Side-chain variants of a minibinder against an alphaproteobacterial single-stranded DNA-binding protein

The target was a single-stranded DNA-binding protein from Alphaproteobacteria.

Target sequence: MNNVNLVGRIAKDPELRTAGRTDITTIIVATDRPKLDKEGKTYKDPQTGFTAKEVEFHKVTTFNGLAEAIANNRKKGDLVAVEGRLHYTKWQDNGVDRYGCEIIADRVEFY

Starting binder sequence: ANRMILVYYLKILYKEVKKTNNKRLTRMTKRIIKKGTNFKVDDVIMILVFARQNLRSPIIHKLIKILKKILKKIIKSA

Structure prediction before any mutation:
């Protein structure tokens, strides 16, 4: 089974492109989680006074009808729920192996 | 008002989920209910997604639709 679920906010305006006859929209979904100290407890960020948080940015790729719907109707800051699968890529850059990870979305719900 | 209405329906969802013996969803739903109106909308969305993916009950799916409508009102008013 390869299933990923995210709930988060679009971190930048969606980018639509076309490859052949396939529409492709990429979004970056930001999620956060509380940071933990060595004892596994949350703590306050001394600069903000709020709970210290770690933000992660997830590359989400959508195709065809879903890609068009996102690119035309969605913006940075929108709250979304993503259902998809992990997809890993490998390529060479000047003889060095490079690795990437993205989420291929089957469904994106908007809030 | 909308947050109180959401908690009302979330408690009904909890009772229905508990009947299914889905321990993870039962725990997740109970944890959110304990927060009363101080819930995070993201956590509620996650419960609705998991319930839709894992449960077939018509009553649960009706509750998911009701809760999603209420959530959208809360998010728009924020």

All structures and binding outcomes here were computed, and none rested on an experimental measurement.

Step 1 made the change I45E in helix 3 of the binder, where the isoleucine lay against target V7, L79 and Y111. The variant ranked far worse than the starting design and could not be placed on the target with confidence. Burying a carboxylate among these largely nonpolar side chains was probably too costly.

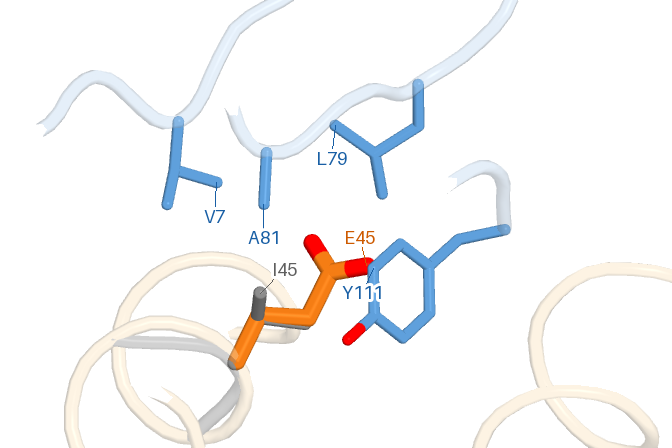
I45E laid onto the earlier design's pose, with the old side chain in gray, the new one in orange and target V7, L79, A81 and Y111 in blue. Dashes in these pictures mark polar contacts in a single prediction; the text follows the consensus of the predictions, so the two can differ.

Step 2, I45Y, put an aromatic ring in place of the same isoleucine. Predicted binding was greatly reduced relative to the start, and no reliable pose emerged. Tyrosine may have been too bulky for the space between target V7, L79 and Y111.

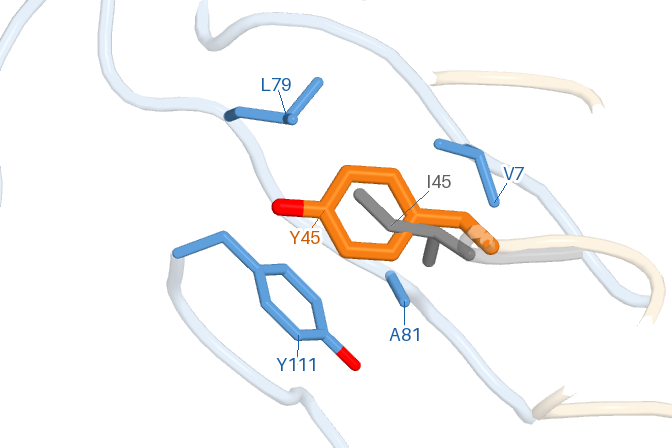
I45Y beside target V7, L79, A81 and Y111.

Step 3, I45R, presented a long, positively charged side chain to that patch. It came out far behind the start in the prediction, with its placement uncertain. Since neither charge was tolerated, the patch probably offered little in return for stripping water from a charged group.

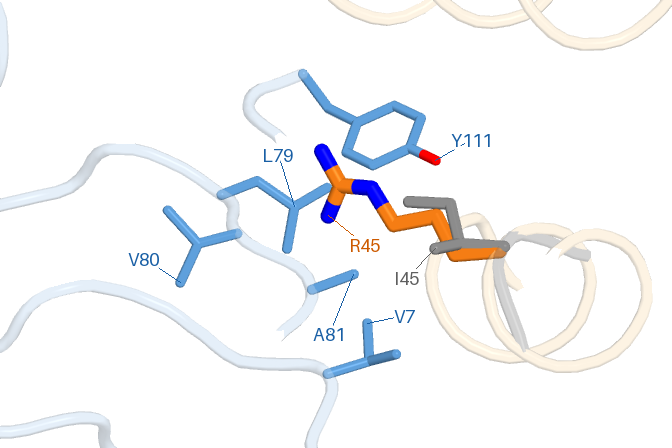
I45R laid onto the earlier design's pose, near target V7, L79, A81 and Y111.

Step 4, D42E, lengthened an acidic residue of binder helix 3 that rested on target V7. The variant ranked better than the start and became the current lead. The glutamate reached target L79 as well as V7, suggesting that the extra methylene improved packing while preserving the charge.

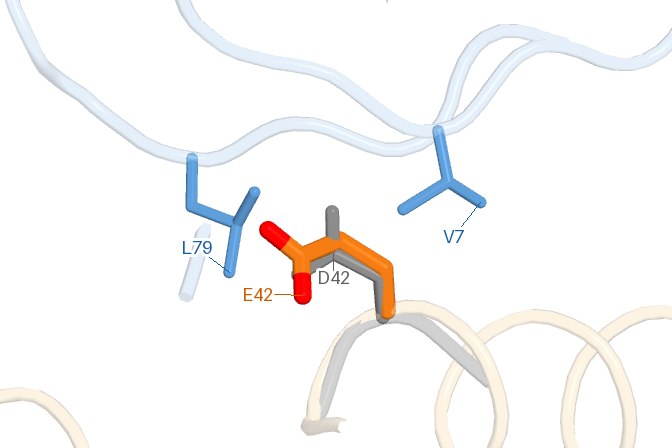
D42E with target V7 and L79.

Step 5 was I45W+M46V, replacing the binder isoleucine that met target V7, L79 and Y111 and the adjacent methionine that met V7. It fell far behind the current lead in the prediction and gave no dependable pose. Crowding by tryptophan was a plausible cause, but its effect could not be separated from that of the shorter valine.

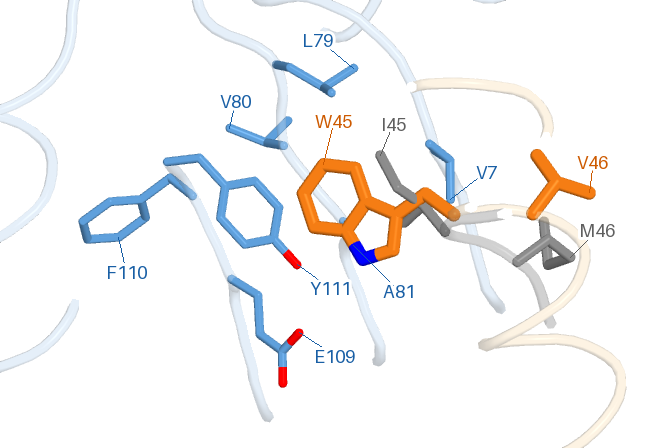
I45W+M46V among target residues including V7, L79, A81 and Y111.

Step 6, Q53F, altered a glutamine in binder helix 3 that hydrogen-bonded to target N5 and E83 and lay against the latter. Predicted binding was sharply reduced, and the complex could not be modelled confidently. A phenyl ring cannot form those hydrogen bonds, which likely made it a poor partner for this polar part of the target's strands.

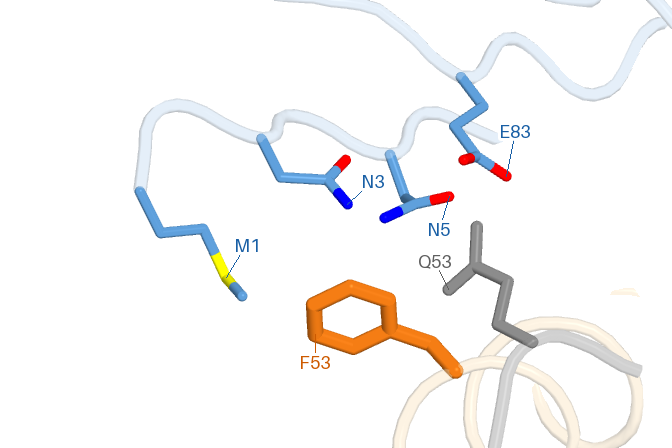
Q53F near target M1, N3, N5 and E83.

Step 7 was E42L+R52Q, both in helix 3. Binder E42 had touched target V7 and L79, while binder R52 formed salt bridges with target E83 and E109 and leaned on the like-charged R107. The pair ranked far worse than the current lead. Leucine retained the contacts of E42, but the glutamine lost both salt bridges and only grazed target R107. Binder Q53 also lost its hydrogen bond to target N5, although binder V49 gained packing on target N5 and V7. The weakened polar network was a likely contributor, but neither change was tested alone.

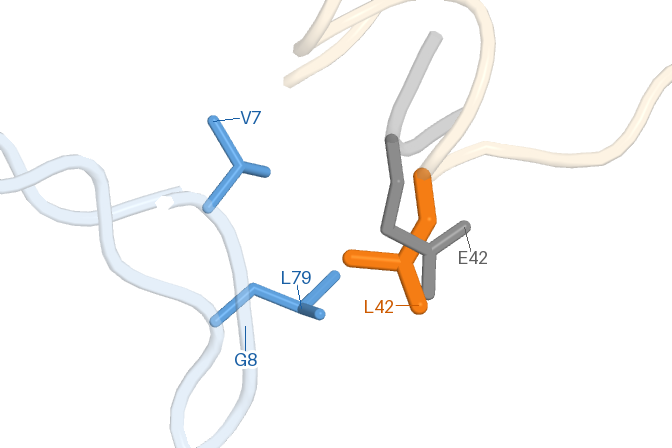
E42L with target V7, G8 and L79.

Step 8, E42R, reversed the charge of the binder glutamate lying on target V7 and L79. The variant came out behind in the prediction. Arginine kept the V7 contact and formed a salt bridge with target D32, but no longer packed against L79. The new ion pair apparently did not make up for what glutamate had provided.

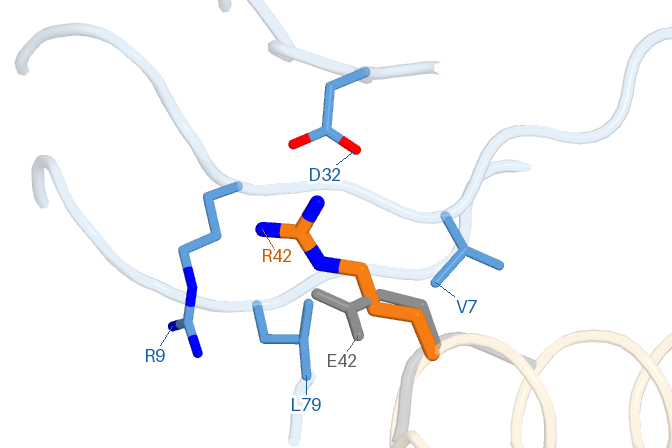
E42R alongside target V7, R9, D32 and L79.

Step 9 introduced L67M+I75V in binder helix 4, where L67 had no consistent contact with the target and I75 touched target L79 and Y111. Predicted binding was improved, and both changes joined D42E in the current lead. Binder M67 likewise made no lasting contact, V75 kept target Y111 but not L79 in this model, and binder L71 now settled against Y111. The helix may have seated more favorably on the tyrosine, though neither change could be credited individually.

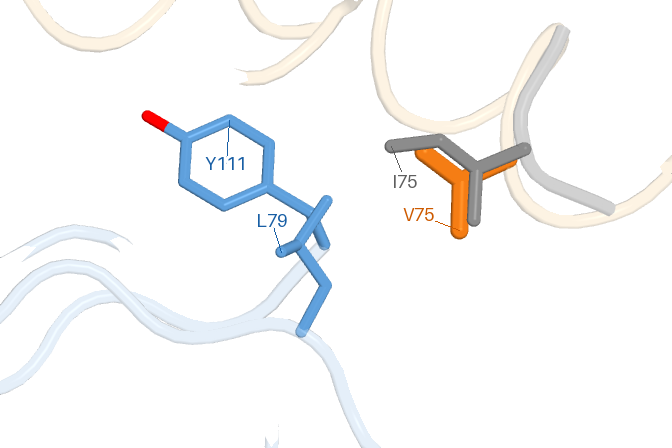
I75V with target L79 and Y111.

Step 10, M46K, replaced the binder methionine resting on target V7. It ranked far worse than the current lead. Lysine still lay against V7, and binder E42 gained a salt bridge with target R9, so the contacts alone did not explain the drop. The cost of holding a charge beside a nonpolar surface may have been responsible.

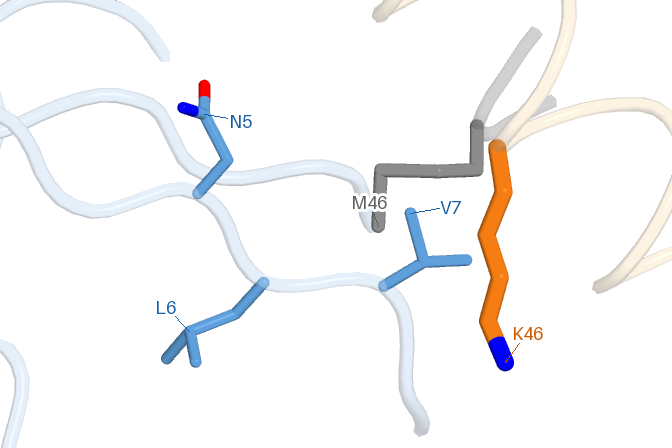
M46K beside target N5, L6 and V7.

Step 11, M46N, exchanged that methionine on target V7 for a short, neutral amide. Predicted binding was reduced. Asparagine made only glancing contact with V7 and was probably too short and polar to cover it well.

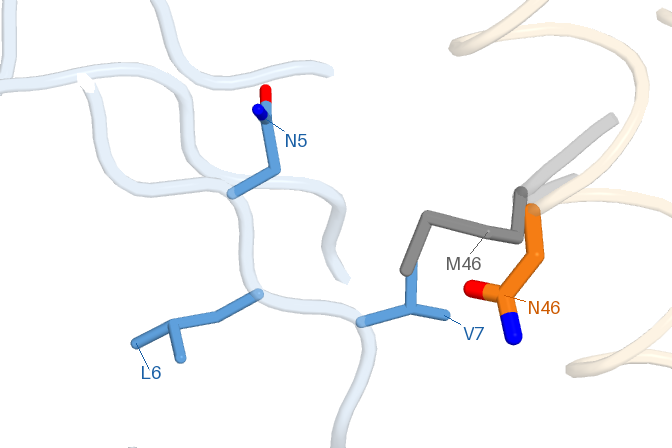
M46N beside target N5, L6 and V7.

Step 12, I45A, trimmed the binder side chain spanning target V7, L79 and Y111 to a methyl group. The prediction placed it far behind the current lead. Alanine reached only Y111, and binder E42 and M46 both lost their packing on target V7. New contacts, from binder V41 to target L79 and from binder E42 to target R9, did not compensate. Isoleucine thus appeared both to fill the patch and to hold its neighbors in position.

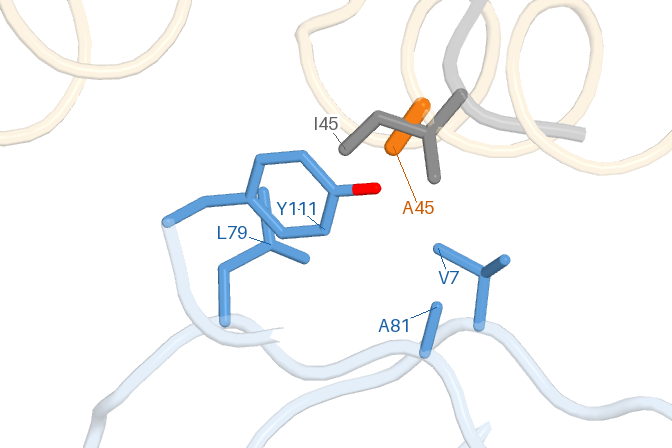
I45A with target V7, L79, A81 and Y111.

Step 13, E42F, replaced the binder glutamate, which in the current lead's model lay against target V7. Predicted binding was greatly reduced. Phenylalanine touched target V7, G8 and L79, so lost packing was not the explanation. The position may have favored a flexible acidic side chain, able to keep its tip in water, over a rigid hydrophobic ring.

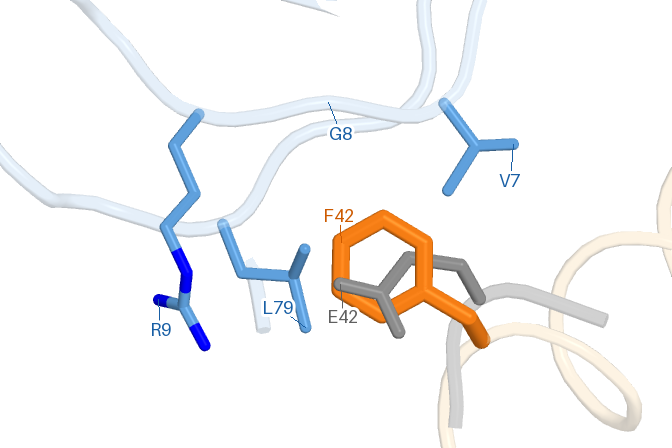
E42F near target V7, G8, R9 and L79.

Step 14 was E42K+F50Y in helix 3, where binder E42 met target V7 and binder F50 by then only brushed target N5. The variant ranked worse than the current lead. Lysine stayed on V7 and formed a salt bridge with target D32, while the tyrosine found no stable partner. The result resembled that of E42R and was consistent with a preference for an acid at position 42, although F50Y may also have contributed.

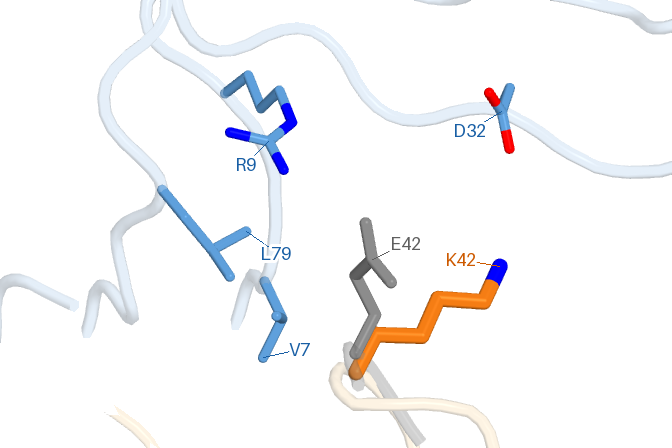
E42K alongside target V7, R9, D32 and L79.

Step 15, M46L, substituted a branched aliphatic residue for the binder methionine on target V7. Predicted binding was essentially unchanged, and the current lead kept methionine. Leucine maintained the V7 contact, suggesting that a nonpolar side chain of about this size sufficed.

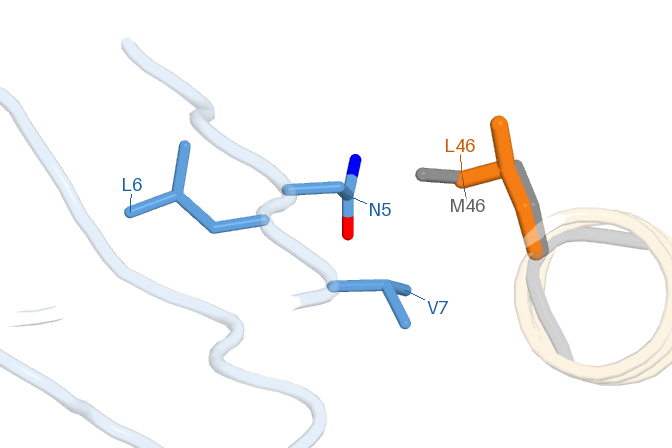
M46L beside target N5, L6 and V7.

Step 16, L71W, enlarged the leucine in binder helix 4 that sat against target Y111. It came out far behind in the prediction, and no trustworthy pose was obtained. The indole ring probably could not fit between the helix and the tyrosine.

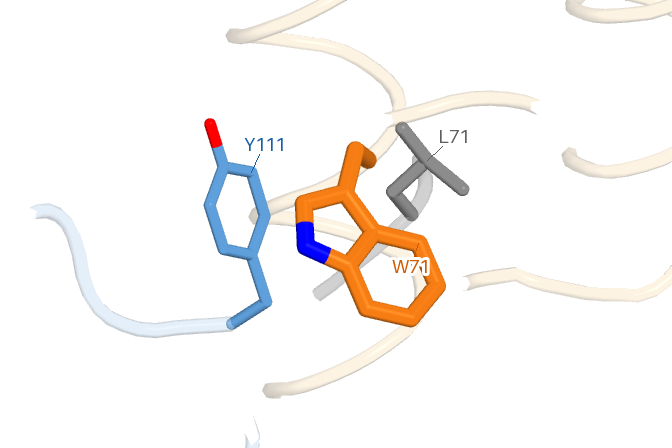
L71W with target Y111.

Step 17, F50L, replaced the binder phenylalanine that lightly touched target N5. The variant ranked better and was carried forward as the current lead. Leucine's own contact with N5 was also marginal, but binder M46, one helical turn away, gained packing on target L6. The benefit may have been indirect, with the smaller residue letting the methionine lie closer along the target strand.

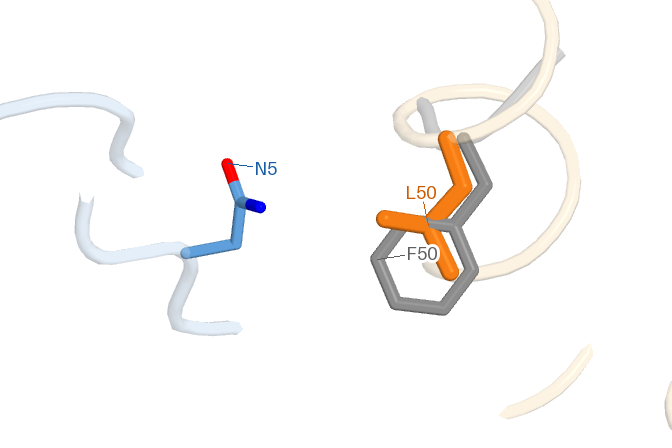
F50L with target N5.

Step 18 tested M46K in this new background, where the binder methionine extended across target N5, L6 and V7. Predicted binding was sharply reduced. Lysine scarcely reached V7, binder K40 lost a salt bridge with target D32, and binder V49 and Q53 ceased to pack on target E83, although binder K68 gained packing on target E109. A charge at position 46 seemed to unsettle the seating of helix 3 well beyond the changed residue.

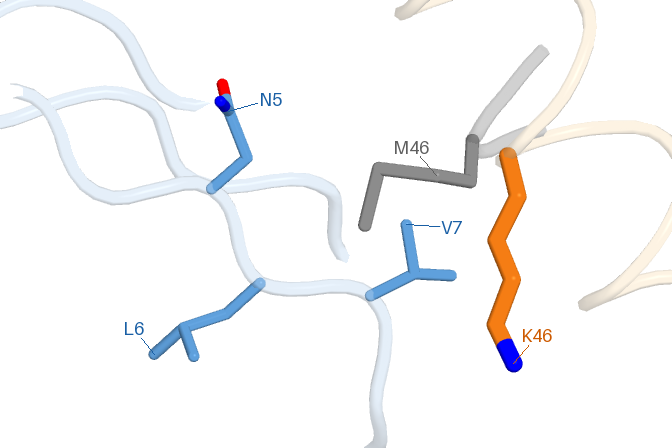
M46K near target N5, L6 and V7.

Step 19, K68R, altered a lysine in binder helix 4 that formed a salt bridge with target E109, rested on Y111 and lay near the like-charged R107. The variant came out about level with the current lead in the prediction and was not adopted. Arginine kept the salt bridge and the tyrosine contact, adding packing on E109 and a hydrogen bond to Y111. Either basic residue apparently supplied what mattered here, and the additional contacts brought no clear advantage.

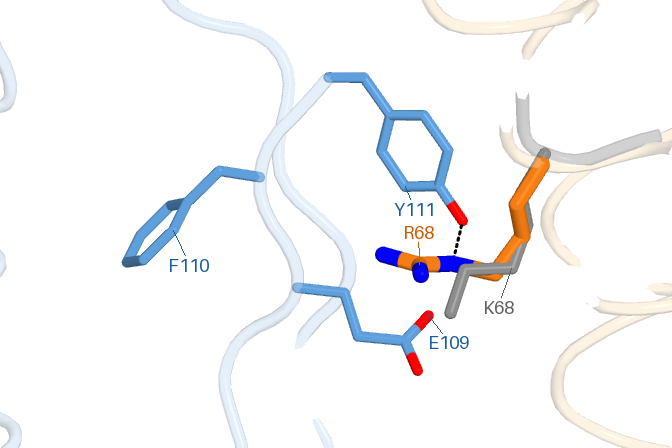
K68R with target E109, F110 and Y111.

The best design overall was that of step 17, carrying D42E+F50L+L67M+I75V. It ranked far better than the start, and its interface was predicted with confidence.

Final binder sequence: ANRMILVYYLKILYKEVKKTNNKRLTRMTKRIIKKGTNFKVEDVIMILVLARQNLRSPIIHKLIKIMKKILKKIVKSA

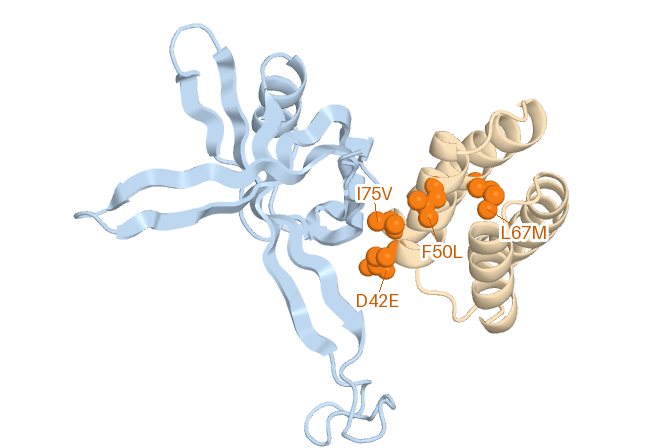
The whole final complex, with the target in pale blue, the binder in pale orange and the side chains that differ from the start as orange spheres.

Taken together, the predictions favored a binder that covered target V7, L79 and Y111 with medium-sized nonpolar side chains. Binder position 45 was especially demanding, with isoleucine far ahead of charged, aromatic and smaller replacements. Position 46 accepted methionine or leucine, but not lysine or asparagine. At position 42, glutamate ranked above aspartate, arginine and phenylalanine, and at position 50 leucine was preferred to phenylalanine. In helix 4, binder L71, K72 and V75 lay against target Y111 in the final model, where V75 also reached target L79; that valine was tested only together with binder M67.

Beside this patch, the predictions favored keeping a polar network: binder R52 paired with target E83 and E109, binder Q53 hydrogen-bonded to target N5 and E83, and a lysine or arginine at binder position 68 paired with target E109. They disfavored charges at binder positions 45 and 46, aromatic rings at 42, 45, 53 and 71, and giving up the glutamate at 42 for a salt bridge to target D32.